The target is a ComGF family competence protein from Psychrobacillus, possibly just one domain of it.

Target sequence: MVLIMWSLYTTEKKVTDPQEVEWGLFIQYVEAYLNNVDSIMVQKSQPGIRFIKEGEEFDVEYASNVIRKQKNRLGNEPLLLNVQALKVSMEGQNITFFVTFFNGQQKEHTMYVTYSK

Starting antibody Fv (heavy chain H:, light chain L:, each numbered sequentially): VH: EVQLVQSGAEVKKPGESLRISCKGSGYTFKYNYIEWVRQMPGKGLEWMGDIYPSDSEINYSPSFQGHVTISADKSISTAYLQWSSLKASDTAMYYCARGIDGDPTVFAYWGQGTLVTVSS VL: DIVMTQTPLSLPVTPGEPASISCKSSQSLYNKNQGKEMLTWYLQKPGQSPQLLIYWASKRFSGVPDRFSGSGSGTDFTLKISRVEAEDVGVYYCQNNKGTVYTFGQGTKLEIK

This is the structural model for those sequences.
């Protein structure tokens, strides 16, 4: 009885954790953009990536305690809030996002980039 | 394949203007930085600056700020390095370069170089 | 600006023997935004443009023989050639590629003695 109830509580808490949901949505959003890109690079002077998709230029980058998206160097679409630090690296076709939140939690995800050609 | 082809050698006198070029092919020119590197005769490599042709974002080495002009014409996939008044100390080989895929700071592709000779 | 210091400046080597080149920077080349050591090695063979050898301190560029290896972190970096060949003659440059201002070492001229 107790072990089953504890397992149910743990599963329910994990599924309903707002930060886990926000992280999952952020990752799904970025991964959807990284299919069939024309080109991609890590940014020179700040944590982020720049990629070209269907002739449009996108930036996903750290700015003012959020990770934001820009399209053609314009806009300020927040993708992830309460971000203390972002680290982005790329090796081959693998991009790793490592994020530290202000509450001290750290999240890491590696996503695979595919090219349009 | 990625290629960077530079304009031919130049012989100039002090005080003359000059513009040399670097034409990129085999990739999307406007979405890739072009770097400029100087090599004085018998000397090492010196980074001069770069340009992102899509928006003309330019970064100069402090040593070259105000001494050269970097520009690009993305419609013809060409970057430029320009002097308004050459000095004898501008005699050097000039290279353009482009970053490796994924990291623009690692110069994987180099032009053949343009020799500039400035003498009276 | 980050100053890059190479030693030795001249390196005569007997064919088949190992070679080692040191590169020291005035500041750490660790890029926290990427988690990489932003140190690149180039070879300039006589009469040619520079060619990329090693980036991120230790990653060999495609087509570079495995006798070339890079190591180091922070401010101290080393390029090693396990067995020097005649085609390895030229000037080796390290480069700081951290941030947006890039600086080269003075170069190390490798010669066959």
């Amino acid at each position: 009885m107790v072990l089953i109830m504890w397992s149910l509580y743990t599963t329910e808490k994990k599924v309903t954790d707002p930060q886990e949901v926000e992280w999952g949505l952020f990752i799904q959003y970025v991964e959807a953009y990284l299919n069939n890109v024309d080109s991609i690079m890590v940014q020179k002077s700040q944590p982020g990536i720049r990629f070209i998709k269907e002739g449009e230029e996108f930036d996903v980058e750290y700015a003012s305690n959020v990770i934001r998206k820009q399209k053609n160097r314009l806009g300020n679409e927040p993708l992830l809030l309460n971000v203390q630090a972002l680290k982005v690296s790329m090796e081959g076709q693998n991009i790793t996002f490592f994020v530290t939140f202000f509450n001290g939690q750290q999240k890491e995800h590696t996503m695979y980039v595919t090219y349009s050609k | 394949e990625v290629q960077l082809v530079q304009s031919g050698a130049e012989v100039k006198k002090p005080g003359e203007s000059l513009r040399i070029s670097c034409k990129g092919s085999g990739y999307t020119f406007k979405y890739n930085y072009i770097e400029w590197v100087r090599q004085m005769p018998g000397k090492g490599l010196e980074w001069m600056g770069d340009i992102y042709p899509s928006d003309s974002e330019i970064n100069y080495s402090p040593s070259f700020q105000g001494h050269v002009t970097i520009s690009a014409d993305k419609s013809i996939s060409t970057a430029y390095l320009q002097w308004s008044s050459l000095k004898a100390s501008d005699t050097a080989m000039y290279y353009c370069a482009r970053g490796i895929d994924g990291d623009p700071t690692v110069f994987a592709y180099w032009g053949q170089g343009t020799l500039v000779t400035v003498s009276s | 600006d980050i100053v890059m210091t190479q030693t030795p400046l001249s390196l005569p080597v007997t064919p088949g023997e190992p070679a080692s080149i040191s590169c020291k920077s005035s500041q750490s080349l660790y890029n926290k935004n990427q988690g990489k050591e932003m140190l690149t090695w180039y070879l300039q063979k006589p009469g040619q443009s520079p060619q990329l050898l090693i980036y991120w301190a230790s990653k060999r560029f495609s087509g570079v023989p495995d006798r070339f290896s890079g190591s180091g972190s922070g401010t101290d970096f080393t390029l090693k050639i396990s067995r020097v060949e005649a085609e390895d003659v030229g000037v080796y440059y390290c480069q700081n590629n951290k941030g947006t201002v890039y600086t080269f070492g003075q170069g190390t001229k490798l010669e066959i003695k």

All structures and outcomes here are computed predictions, and none comes from an assay.

Consider L:G35F. Relative to the starting design, predicted affinity is essentially unchanged. The glycine in CDR-L1 only grazes target K87, while phenylalanine rests against target K87 and F98. Meanwhile L:N33 loses its contact with target P47, and L:W56 with target E91, so the gains and losses may cancel. The starting design remains the current lead.

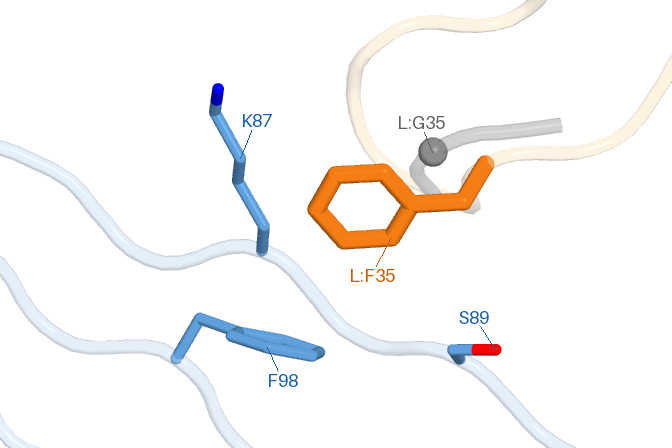
L:G35F beside target K87, S89 and F98, with the old side chain gray, the new one orange and target residues blue. Here and below, any dashes link polar atoms that lie close in one sampled model; the text counts only contacts that most of the models share.

For the H:D50F variant, we'd expect stronger binding than the current lead's. This CDR-H2 position trades a salt bridge to target K44 for a ring lying against the same lysine, and H:T105 loses its K44 contact. Lysine has a long hydrocarbon stem and H:E35 already pairs with its charge, so an aromatic wall may be more useful than a second acid. The mutation is carried forward.

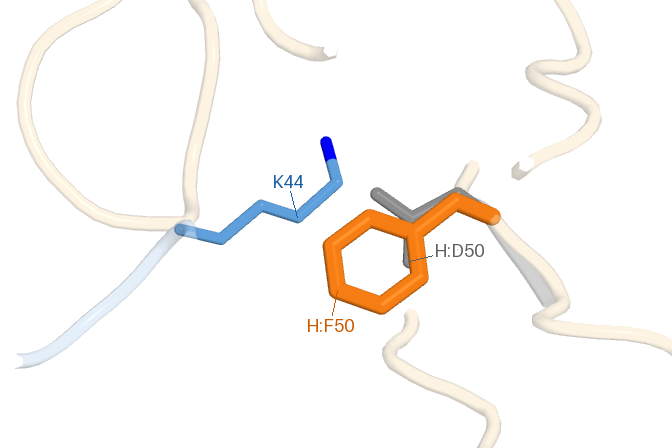
H:D50F next to target K44.

L:K36H is predicted to be very harmful to binding. The CDR-L1 lysine forms a salt bridge with target E91, whereas the shorter, mostly neutral histidine only brushes target M90. H:P104 also loses contact with target V42. The missing charge pair is the likely cause, and the lysine stays.

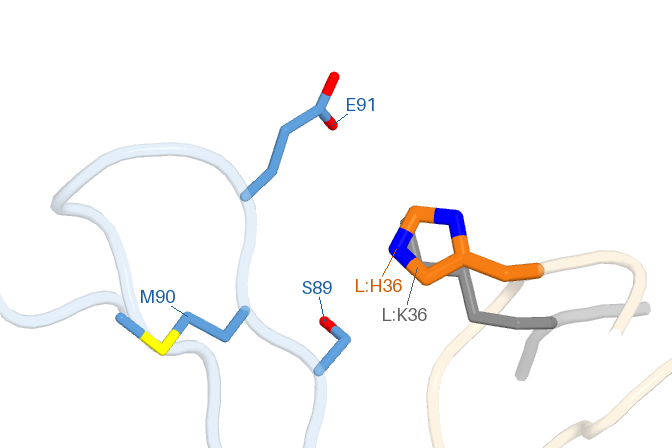
L:K36H with target S89, M90 and E91.

All told, the variant combining H:F50I and L:Y102N binds far more weakly in the prediction. Isoleucine makes no consistent target contact where the ring met target K44, while asparagine in CDR-L3 keeps the tyrosine's hydrogen bond to that lysine. The H:E35 salt bridge and H:Y33 contact with K44 disappear, and new K44 contacts from H:T105 and the L:G99 backbone apparently don't compensate. This suggests a disrupted lysine pocket, though neither mutation can be blamed individually. Both are dropped.

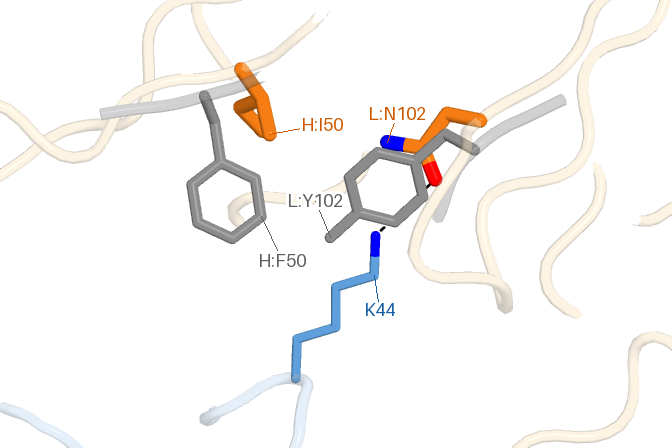
H:F50I and L:Y102N around target K44.

The L:K36L variant loses much of its predicted affinity. Leucine cannot form the salt bridge to target E91, and the complex is too uncertain to read new contacts from. Together with the histidine result, this suggests the position needs a positive charge with some reach. The current lead stands.

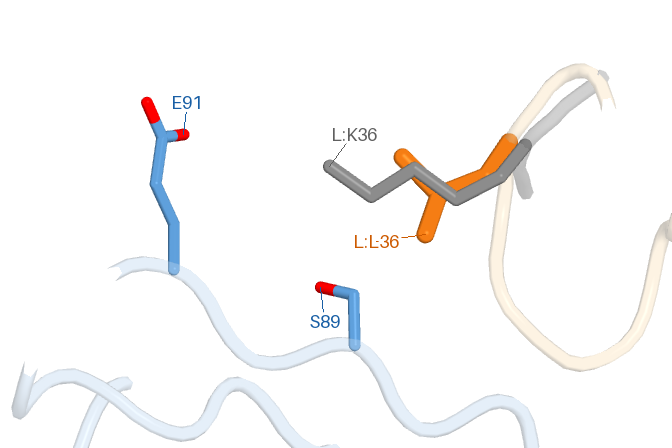
L:K36L near target S89 and E91.

Consider H:S54R. Predicted affinity rises relative to the current lead. Serine in CDR-H2 hardly reaches target E57, but arginine forms a salt bridge with it and lies along both E57 and target N72. That plausibly outweighs having the like charge of target R73 nearby. Elsewhere, H:T105 regains target K44, while H:Y31 loses contact with target E57 and H:Y52 with target M41. This variant becomes the current lead.

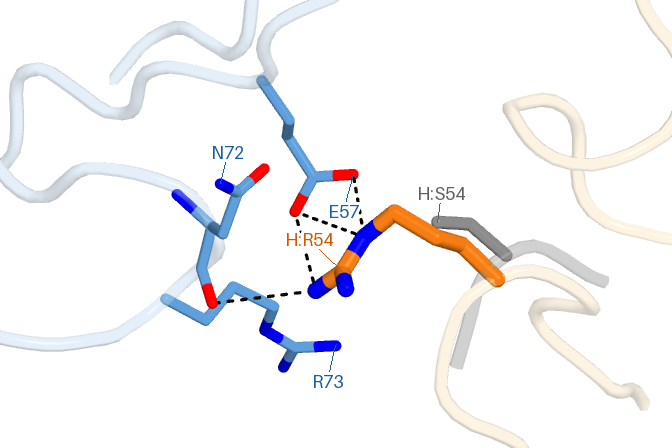
H:S54R among target E57, N72 and R73.

For the H:Y33H variant, we'd expect much weaker binding than the current lead's. The CDR-H1 tyrosine sits against target M41 and K44 and hydrogen-bonds to target R50, while histidine keeps only a glancing contact with M41. H:E35 and H:F50 also lose their hold on K44, although H:Y31 and H:R54 find new contacts. The larger ring probably helps hold the lysine pocket together, and it is retained.

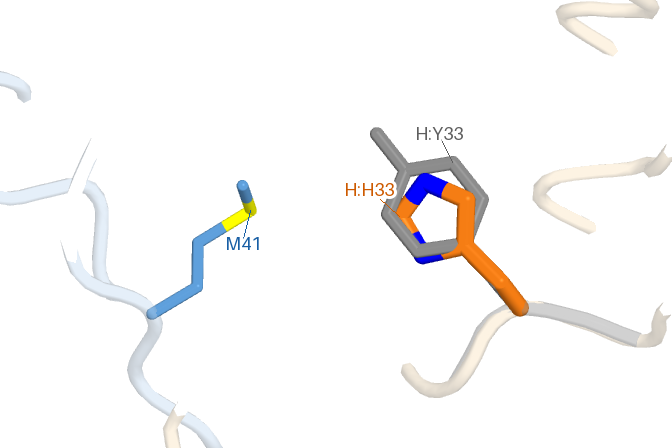
H:Y33H near target M41, with the old binder laid onto the new pose.

H:G102V is harmful to modelled binding. The CDR-H3 glycine makes a backbone-to-backbone hydrogen bond with target V42. Valine instead touches target M90, and that bond passes to H:D101. Both H:D103 and L:Q34 lose contact with V42, and H:T105 with target K44. A branched side chain seems to shift the loop along the target's strand, so glycine stays.

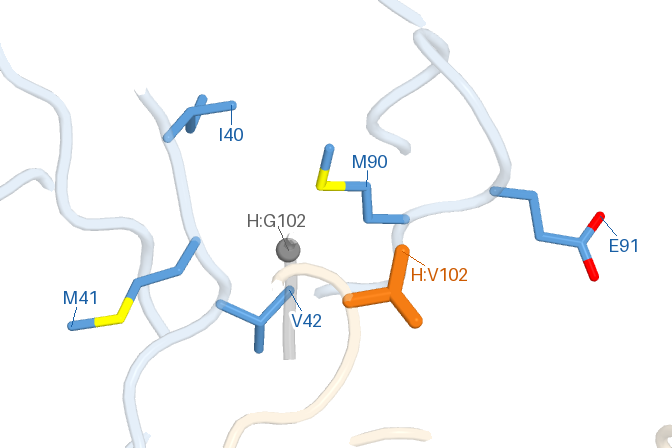
H:G102V with target I40, M41, V42, M90 and E91.

All told, the variant with H:Y52F and H:T105S is computed to bind far more weakly. The CDR-H2 tyrosine contacts target R50 and E57 and hydrogen-bonds to the latter, but phenylalanine has no stable target contact. In CDR-H3, serine only skims target K44, which threonine sat against. H:R54 also stops lying along target E57, and the acidic H:D55 ends up near that glutamate. Losing the tyrosine hydroxyl may unsettle CDR-H2, but the two effects can't be separated. Neither mutation is kept.

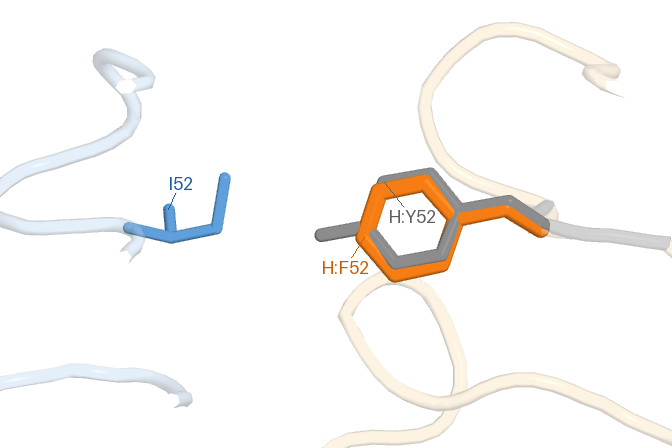
H:Y52F near target I52, with the old binder laid onto the new pose.

The H:Y33R variant suffers a large drop in predicted affinity. No reliable complex emerges, so the arginine's contacts are unknown. It would replace the ring touching target M41 and K44 with a positive charge near K44 and R50, which could be repulsive. Since histidine also fares badly, tyrosine's size and hydroxyl may matter as well. The current lead is unchanged.

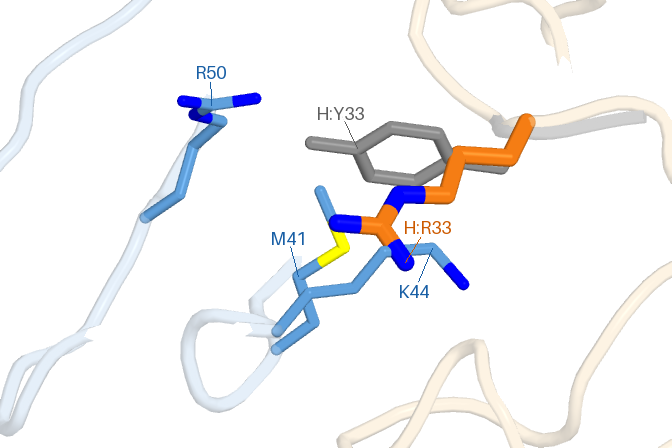
H:Y33R with target M41, K44 and R50, the variant laid onto the earlier design's pose.

Consider H:T105H together with L:T100I. Predicted affinity is higher than the current lead's. Histidine keeps threonine's contact with target K44 and adds a hydrogen bond to its backbone. In CDR-L3, isoleucine settles against target K44 and S45, which threonine scarcely reached. Both appear to enclose this target loop more fully, though either could supply most of the benefit. The pair is carried forward.

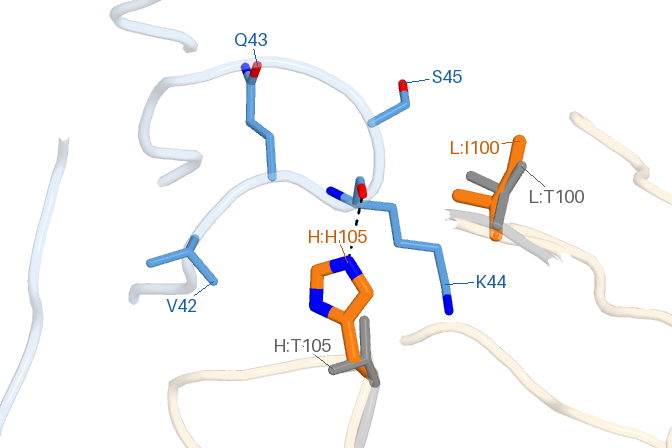
H:T105H and L:T100I around target V42, Q43, K44 and S45.

For the H:F50Y variant, we'd expect binding on par with the current lead's. Tyrosine leans on target K44 just as phenylalanine does, and its hydroxyl gains no hydrogen bond to the target. The ring seems to be what counts, and the current lead keeps phenylalanine.

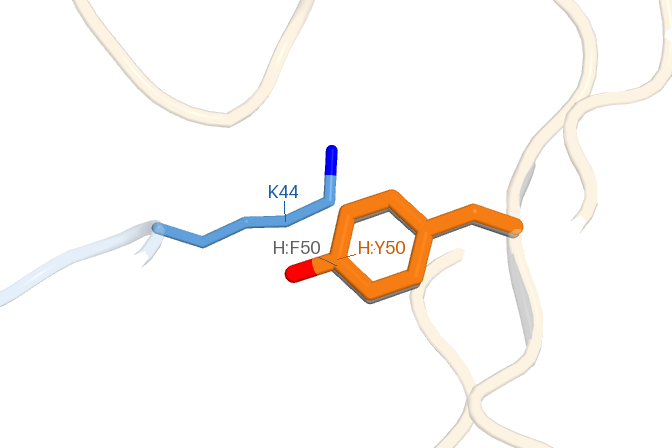
H:F50Y next to target K44.

In the prediction, H:R54I is harmful to binding. By this stage the arginine has a hydrogen bond to the backbone of target N72 as well as its salt bridge to target E57. Isoleucine makes neither and, like the original serine, hardly meets E57. H:D55 also loses its packing against target R73, while H:Y52 gains target M41 and L:N33 gains target Q46. Length and charge look more valuable here than hydrophobic bulk, so arginine stays.

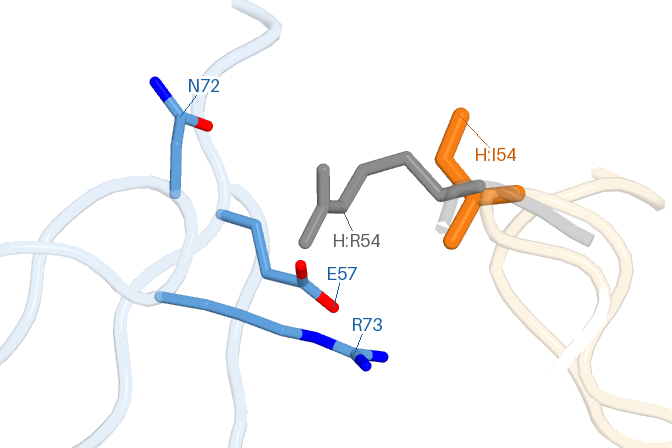
H:R54I among target E57, N72 and R73.

All told, the H:P104M variant is expected to bind far more weakly. The CDR-H3 proline nestles against target M41, V42 and K44, and its backbone hydrogen-bonds to K44. With methionine, no dependable binding mode is predicted. Proline's compact, rigid ring may set the loop's shape in a way a flexible side chain cannot. The mutation is discarded.

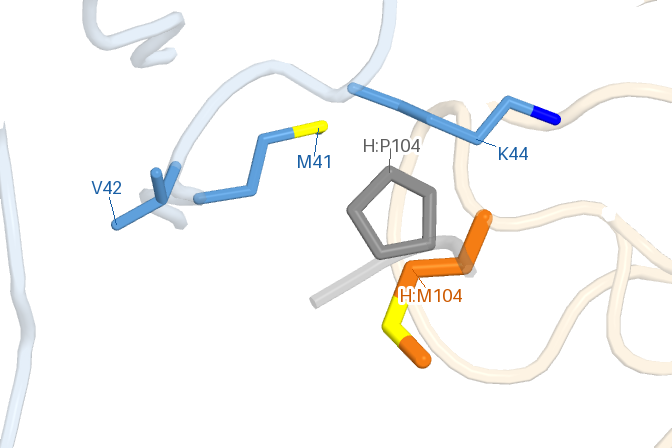
H:P104M with target M41, V42 and K44.

The variant carrying L:N33F and L:Q34K loses a great deal of predicted affinity. In CDR-L1, the asparagine touches target P47 and pairs backbone to backbone with target V88, while the glutamine rests on target V42. Phenylalanine instead meets target K87 and F98, with a backbone hydrogen bond to target S89, and lysine also moves to S89. L:I100 loses target S45. The loop seems to slip out of its original fit, though the responsible mutation is unclear. Both are dropped.

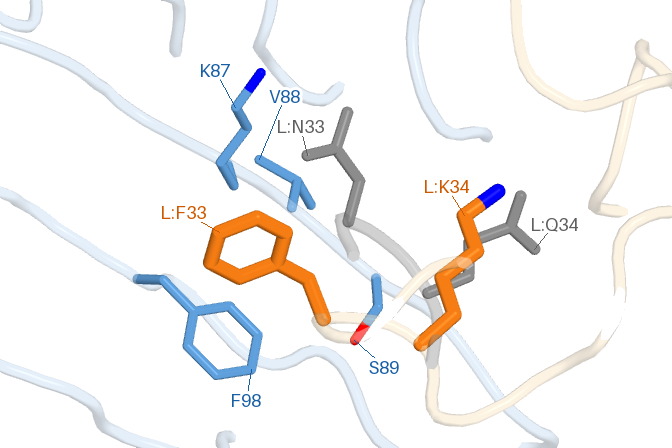
L:N33F and L:Q34K with target K87, V88, S89 and F98, the old binder laid onto the new pose.

The best design overall carries H:D50F, H:S54R, H:T105H and L:T100I. It is predicted to bind far more strongly than the starting design, with a confidently modelled interface.

Final sequence: VH: EVQLVQSGAEVKKPGESLRISCKGSGYTFKYNYIEWVRQMPGKGLEWMGFIYPRDSEINYSPSFQGHVTISADKSISTAYLQWSSLKASDTAMYYCARGIDGDPHVFAYWGQGTLVTVSS VL: DIVMTQTPLSLPVTPGEPASISCKSSQSLYNKNQGKEMLTWYLQKPGQSPQLLIYWASKRFSGVPDRFSGSGSGTDFTLKISRVEAEDVGVYYCQNNKGIVYTFGQGTKLEIK

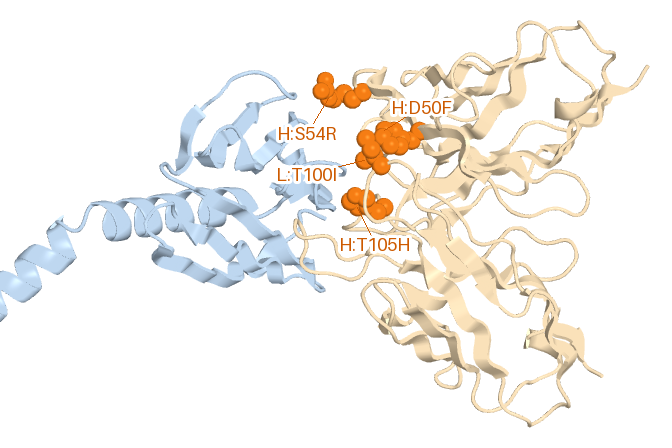
The final complex, with the target pale blue, the binder pale orange and the side chains that differ from the start as orange spheres.

Above all, the predictions favor a binder that encloses target K44. That means an acid at H:35, tyrosine at H:33, phenylalanine or tyrosine at H:50, and a hydrogen bond from L:Y102, with H:H105 and L:I100, tested only together, completing the pocket. Along target M41 and V42, they favor glycine at H:102 and proline at H:104.

On the flanks, they favor matched charges: lysine at L:36 for target E91 and arginine at H:54 for target E57, with the acidic H:D55 and H:E57 facing target R73. H:Y52, L:N33 and L:Q34 look worth keeping, although each was changed only as part of a pair.

Avoid neutral replacements at L:36 and H:54, a smaller or positive residue at H:33, and extra bulk at H:102 or H:104. Reaching for target K87 and F98 with a CDR-L1 phenylalanine brings no predicted gain in either variant that does so, and both give up existing contacts.